# A helical minibinder on an AhpD family protein

The surface we are looking at belongs to a bacterial alkylhydroperoxidase AhpD family core domain-containing protein. It is mostly helical, with loops at its edges, and mixes charged side chains with aromatic and aliphatic ones. Our 69-residue minibinder lays its first helix across it.

Here is the target: MTTHAPRTPWARVAPDALQAMLALEETAGGQLDPTLRELVRMRASGLNGCAYCLDLHAHDALAQGESLQRLVTVAAWEEARHLFTEREQAALALTDAVTRLGEYGVPDAVWDGAAAHFDEKELVRLLLAIVTINAWNRLGVATRLHVKERA

And the starting binder: GLKEEKEKLEEEFEAFQSRFRYAIRQKEAEADDNEEDKEEIEELKNEYEIEYKEYKKLIDKAEKELEDQ

Modelled complex:
């Protein structure tokens, strides 16, 4: 068995589920600062191993003017903190905690760190953006969404 | 005021773009190489272009009104 063939086309099978995902995306990531949003998406996609999502969001970030250096180092952002603002670091820490929910959930220190840099409305949008990209990641990985070669 | 109205419109424009981008890309990722799938995607892209131009027209108008103030 050497192929990594796509599985079910879930959005075609359940178009109402696609509409629900798009509505959630619009209220979550669509209302977050685009630079921060793409960092969150890249970090979560890397943690969840979604190659399709990594390819997609890296190209989106580059098109918005993001640096290659930040894009490749966000996977190890704790070793490259100086490349990210404190606000970005707080968002990435929250991304890590929410994506890799452990026995104790999201530690108080992580939540408080995010709350220090995001007002309540912003923090809710950030949290929803993290949850939403995690949902996209899981659907893509579970259904083996294909990463096409680029020209 | 005019500045706040322009900013709200720009936020709506960004959300609109994000929604269509995800929809088109998901359908492209699932598409087979057949005419029915290609037509569905093309229709979605055409809808996007129409609304994109309308948003750009509204934002340009708002910017001109702000400059004339």
């Amino acid at each position: 068995m050497t192929t990594h063939a796509p599985r079910t086309p879930w959005a075609r099978v359940a178009p109402d589920a696609l509409q629900a995902m798009l509505a959630l995306e619009e209220t979550a990531g669509g209302q977050l600062d685009p630079t921060l949003r793409e960092l969150v998406r890249m970090r979560a996609s890397g943690l969840n191993g979604c190659a399709y999502c990594l390819d997609l969001h890296a190209h989106d970030a580059l098109a918005q003017g993001e640096s290659l250096q930040r894009l490749v180092t966000v996977a190890a952002w704790e070793e490259a903190r100086h490349l990210f603002t404190e606000r970005e670091q707080a968002a990435l820490a929250l991304t890590d905690a929410v994506t890799r929910l452990g026995e104790y959930g999201v530690p108080d220190a992580v939540w408080d760190g995010a709350a220090a840099h995001f007002d309540e409305k912003e923090l809710v949008r950030l949290l929803l953006a993290i949850v939403t990209i995690n949902a996209w990641n899981r659907l893509g990985v579970a259904t083996r969404l294909h990463v096409k070669e680029r020209a | 005021g005019l500045k706040e109205e322009k900013e709200k419109l720009e936020e709506e424009f960004e959300a609109f773009q994000s929604r269509f981008r995800y929809a088109i890309r998901q359908k492209e990722a699932e598409a087979d190489d057949n005419e029915e799938d290609k037509e569905e995607i093309e229709e979605l892209k055409n809808e996007y272009e129409i609304e994109y131009k309308e948003y750009k027209k509204l934002i340009d108008k708002a910017e001109k009104e702000l400059e004339d103030q």

Every structure and binding outcome here is computed, not measured. Substitutions are always in the binder, and each variant is made from and compared with the incumbent, the best design so far.

## The end of the first helix, and the second helix

With p.Ala15Glu and p.Glu30Gln, the binder is predicted to be far looser than the incumbent, and no reliable pose emerges. Binder Ala15 only grazes the target's Glu26, whereas Glu30 hydrogen-bonds to the target's backbone at Trp10, Ala11 and Arg12. Either substitution could be responsible.

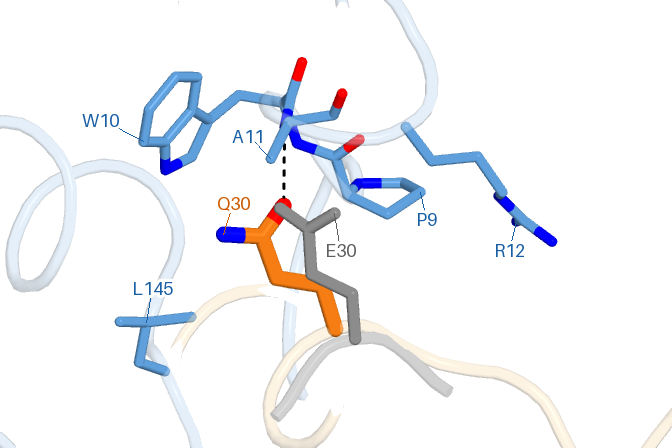
Close-up of p.Glu30Gln near target Pro9 to Arg12, with the old side chain gray, the new one orange and target residues blue. These views use one predicted model apiece and draw its polar contacts as dashes; the description keeps to bonds found in a majority of the models.

The p.Lys56Arg variant is expected to bind about as strongly. On the binder's second helix, neither side chain makes lasting contact with the target.

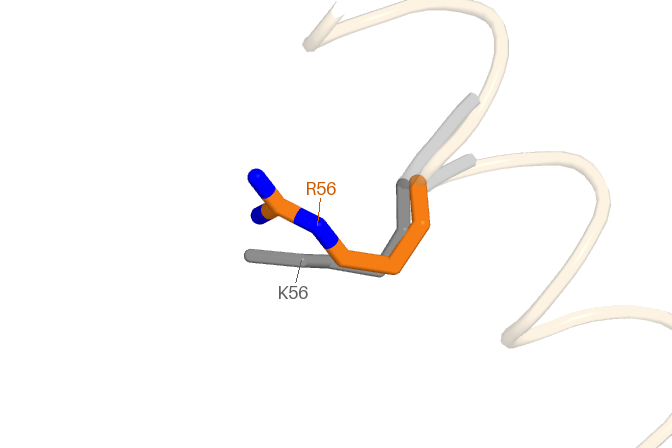
Close-up of p.Lys56Arg, with no target residue near enough to draw.

Following p.Glu30Lys, we expect the target to be bound far worse, and the pose becomes uncertain. Binder Glu30 meets the start of a target helix, where exposed backbone NH groups welcome a carboxylate. Lysine presumably cannot fill that role.

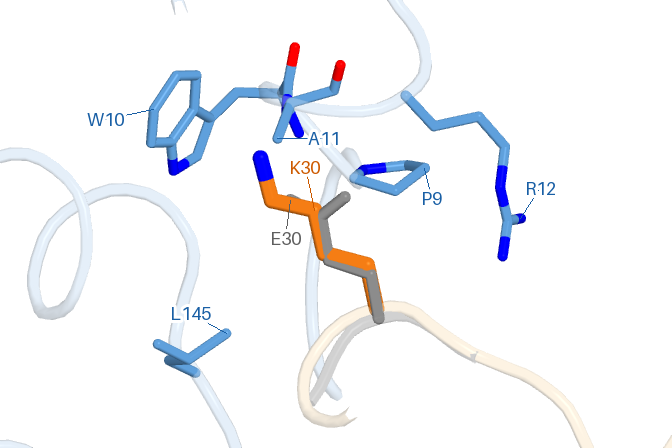
Close-up of p.Glu30Lys, laid onto the earlier design's pose, near target Pro9 to Arg12.

## Along the first helix and into the loop

For p.Arg25Ser, predicted binding increases. Serine gives up arginine's salt bridge to target Asp60, keeps the contact with Leu56 and adds a hydrogen bond to Tyr52. Binder Ser18 also gains hydrogen bonds to target Glu25 and Arg41, so the shorter side chain may let the helix settle differently. This becomes the incumbent.

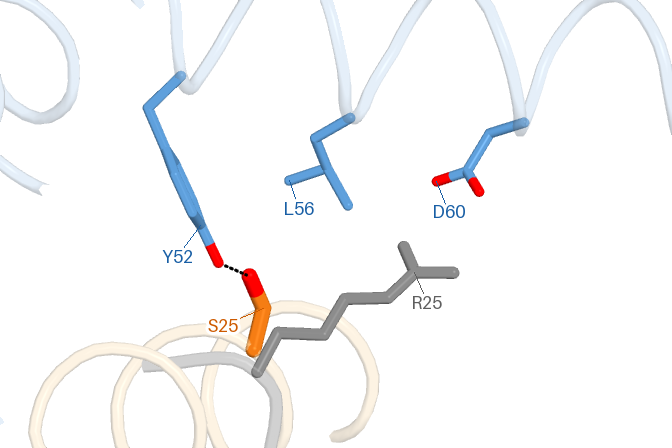
Close-up of p.Arg25Ser with target Tyr52, Leu56 and Asp60.

With p.Ser18Tyr and p.Ala29Ser, the binder is modelled as far looser, without a dependable pose. Tyrosine may be too bulky for the spot by target Glu25 and Arg41, while serine brings polarity where alanine rests on target Tyr52 and Leu145. We cannot separate the two.

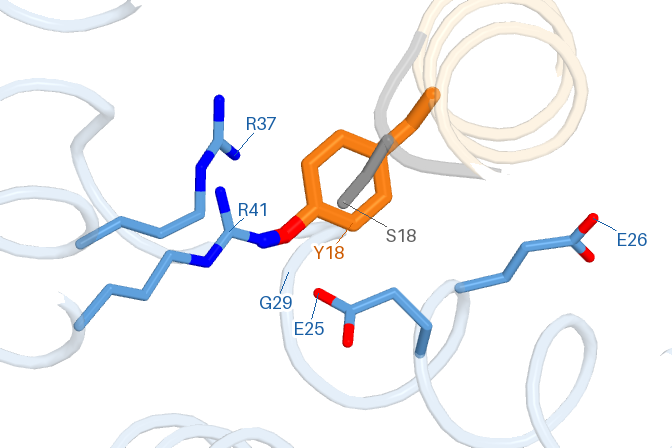
Close-up of p.Ser18Tyr with target Glu25, Arg37 and Arg41.

The variant with p.Ala15Gly and p.Asp32Glu is predicted to bind more strongly, and we keep both. Binder residue 15 now merely skims target Glu26, where it previously packed, and residue 32 trades a salt bridge with target Arg12 for a glancing contact. These contacts do not explain the gain.

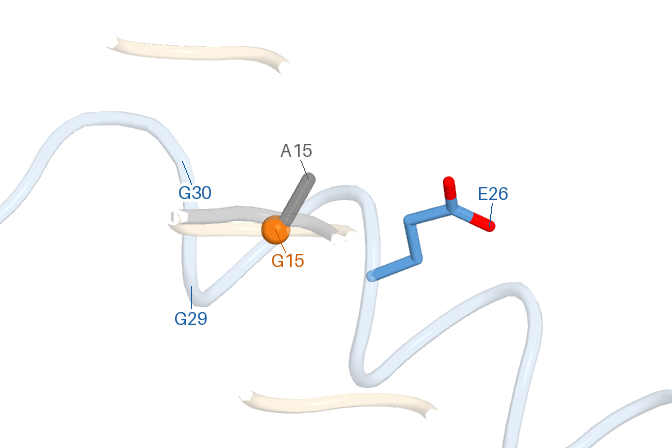
Close-up of p.Ala15Gly with target Glu26, Gly29 and Gly30.

Following p.Gly15Glu and p.Glu30Ile, the target is predicted to be bound far worse, with no trustworthy pose. Isoleucine's side chain cannot hydrogen-bond to the target backbone, and the new glutamate would sit near the target's acidic Glu26. Both are plausible causes.

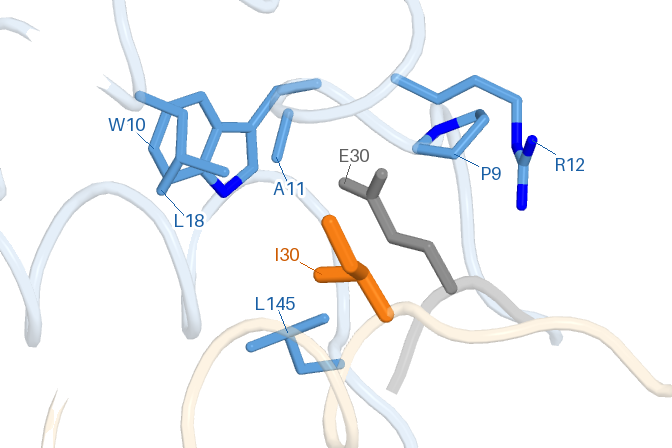
Close-up of p.Glu30Ile with target Pro9 to Arg12, Leu18 and Leu145.

For p.Arg21Tyr and p.Glu32Gln, predicted binding decreases. Binder Arg21 by now forms a salt bridge with target Asp60, which tyrosine exchanges for packing and a hydrogen bond to the backbone of Leu56. Binder Ser25 also loses its side-chain bond to target Tyr52. Residue 32 stays marginal, so I suspect the lost salt bridge, though neither substitution is tested alone.

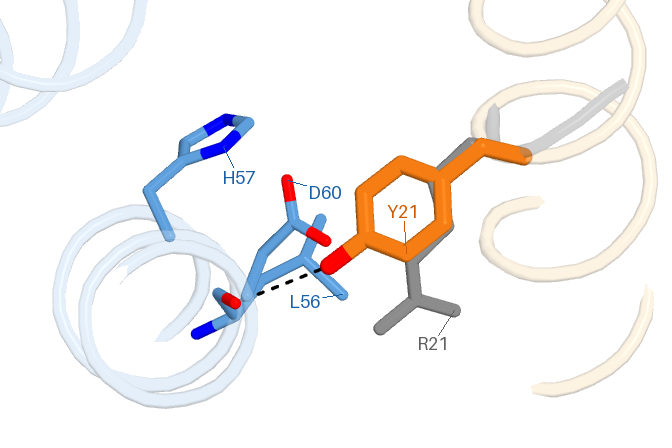
Close-up of p.Arg21Tyr with target Leu56, His57 and Asp60.

With p.Phe16Met and p.Ala31Ser, the binder is predicted to be tighter, and both go forward. Before and after, these positions only brush the target's Glu26 and Arg12, respectively. The contacts offer no clear reason for the improvement.

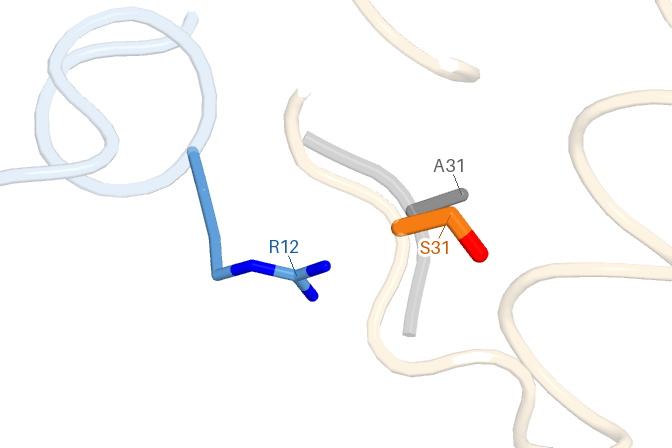
Close-up of p.Ala31Ser with target Arg12.

## The second helix and the central face

The p.Glu39Lys variant is expected to bind about as strongly, and the incumbent stays. The charge reverses, but this second-helix position has no persistent target partner either way.

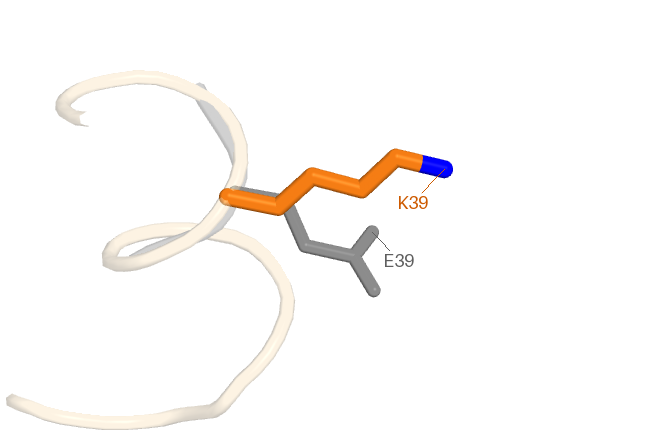
Close-up of p.Glu39Lys, with no target residue in range.

Following p.Gly15Asn and p.Tyr22Leu, we expect the target to be bound far worse. Asparagine adds hydrogen bonds to target Gly30 and Arg37, while binder Glu14 loses its salt bridge to that arginine. Leucine keeps only tyrosine's contact with target Glu25, abandoning Leu56, Trp136 and the hydrogen bond to His57. Losing the ring's reach seems costly, although asparagine may share the blame.

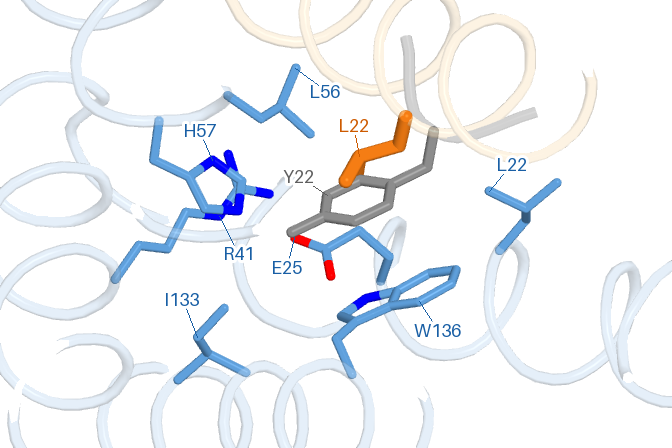
Close-up of p.Tyr22Leu with target Glu25, Leu56, His57 and Trp136.

For p.Glu11Leu and p.Glu30Ser, predicted binding drops sharply. Leucine touches target Gln31 but forfeits glutamate's salt bridge to Arg125. Serine retains a main-chain bond to target Arg12, yet appears too short for glutamate's bonds to the target backbone. Both losses may count.

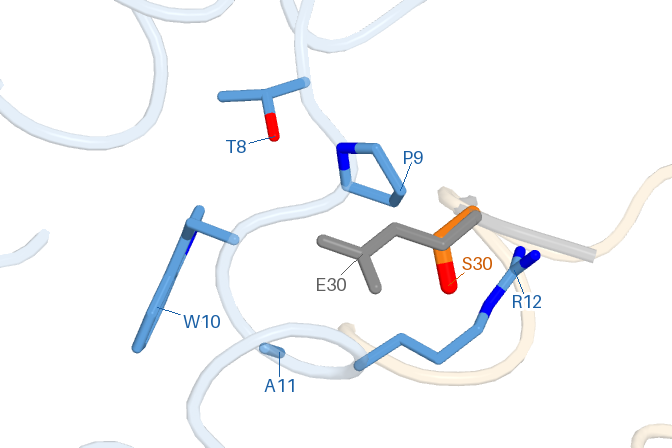
Close-up of p.Glu30Ser with target Thr8 to Arg12.

With p.Arg19Ala, the binder is modelled as looser. Arginine lies against target Leu22 and pairs with Glu26; alanine only touches Glu26. The position may need a larger side chain to cover this patch.

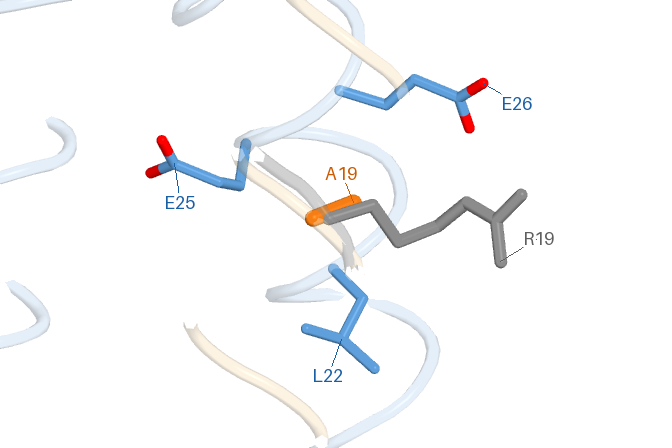
Close-up of p.Arg19Ala with target Leu22, Glu25 and Glu26.

The p.Gln26Ile variant is predicted to bind more strongly, and becomes the incumbent. Glutamine rests on target Trp10 and Ala11, whereas isoleucine packs against Trp136. The backbone hydrogen bond with target Tyr52 shifts from binder residue 25 to 26. A nonpolar side chain plausibly suits these aromatic surroundings better.

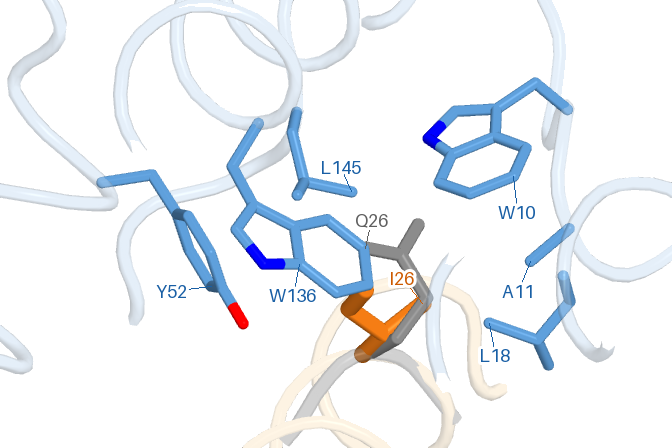
Close-up of p.Gln26Ile with target Trp10, Ala11, Tyr52 and Trp136.

Following p.Arg19Tyr, the target is expected to be bound about as well, and we retain arginine. Tyrosine loses the salt bridge but still covers target Leu22 and Glu26, and hydrogen-bonds to Gln19. Set beside alanine, this suggests that coverage matters more than charge.

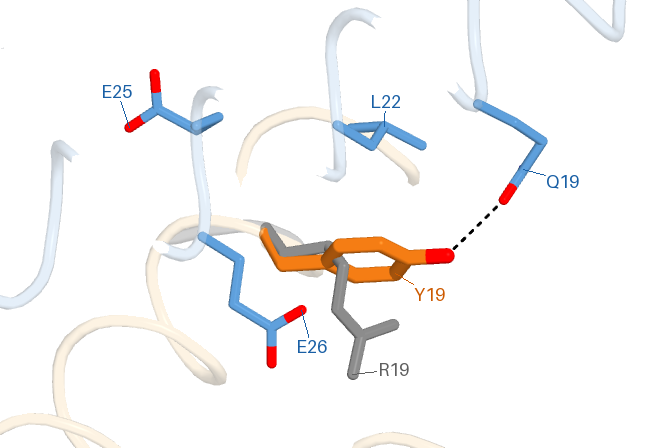
Close-up of p.Arg19Tyr with target Gln19, Leu22 and Glu26.

## Polar contacts along the first helix

For p.Glu14Asp, predicted binding is essentially unchanged, so glutamate stays. The shorter aspartate loses the salt bridge to target Arg37 and only skirts Gly30 and Pro34. Those contacts apparently contribute little.

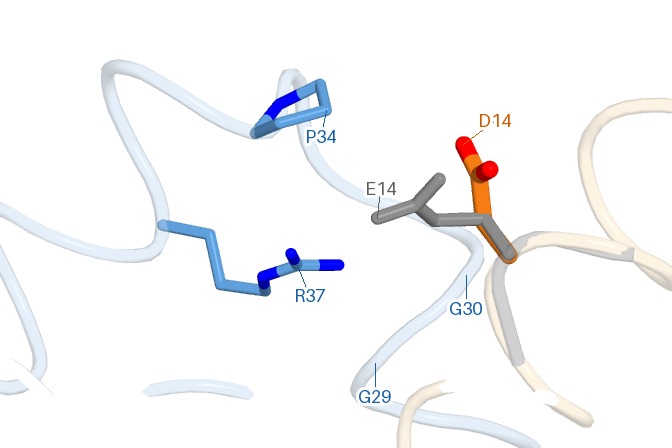
Close-up of p.Glu14Asp with target Gly30, Pro34 and Arg37.

With p.Lys27Ala and p.Glu30Lys, the binder is predicted to be far looser. Alanine gives up only a faint touch on target Leu18. Lys30 loses glutamate's side-chain bonds to the target backbone and puts positive charge beside Arg12. Since p.Glu30Lys alone is similarly damaging in an earlier design, it is the likelier cause.

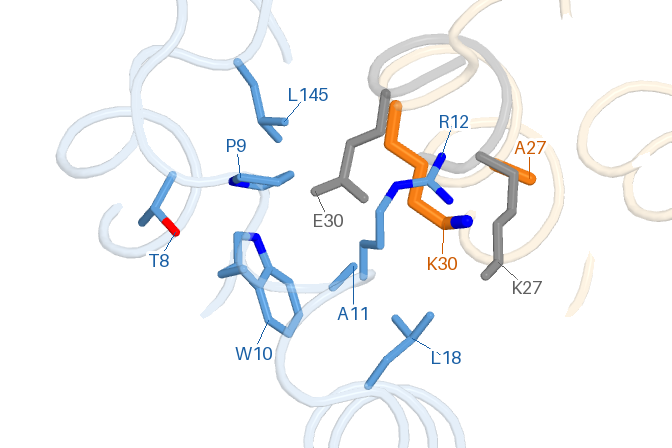
Close-up of p.Glu30Lys and p.Lys27Ala with target Pro9 to Arg12 and Leu18.

The p.Ser18Thr variant is expected to bind far less strongly. Threonine still touches target Glu25 but loses serine's hydrogen bonds to Glu25 and Arg41, and binder Glu11 loses its salt bridge to target Arg125. The extra methyl may keep the hydroxyl from finding its place.

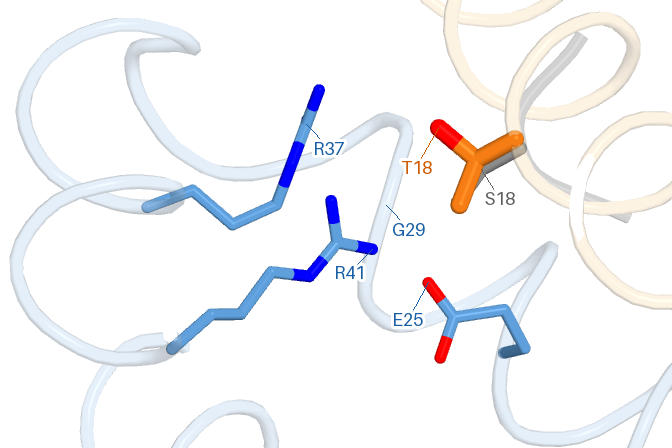
Close-up of p.Ser18Thr with target Glu25, Arg37 and Arg41.

## The whole interface

The best design carries p.Ala15Gly, p.Phe16Met, p.Arg25Ser, p.Gln26Ile, p.Ala31Ser and p.Asp32Glu. It is predicted to bind far better than the starting binder, with a confidently modelled interface.

Its sequence is: GLKEEKEKLEEEFEGMQSRFRYAISIKEAESEDNEEDKEEIEELKNEYEIEYKEYKKLIDKAEKELEDQ

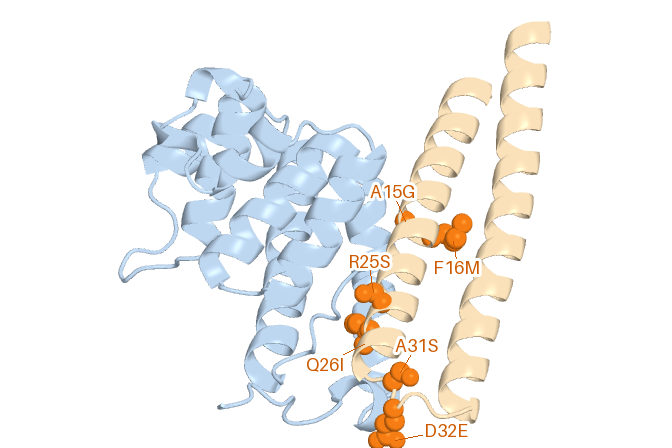
The final complex, with the target pale blue, the binder pale orange and side chains that differ from the start as orange spheres.

So what does this target want? The predictions most clearly favor glutamate at binder position 30, against the backbone of target Trp10 to Arg12, and serine at 18, bonding to target Glu25 and Arg41. They also favor a small hydroxyl at binder 25 beside target Tyr52, isoleucine at 26 against target Trp136, and a large side chain at 19 over target Leu22.

On evidence from paired substitutions only, they support binder Tyr22 reaching target His57 and Trp136, Arg21 and Glu11 pairing with target Asp60 and Arg125, and glycine at 15. Binder positions 14, 39 and 56 tolerate the substitutions tried. The predictions counsel against replacing Glu30, enlarging Ser18 even by a methyl, or trimming residue 19 to alanine.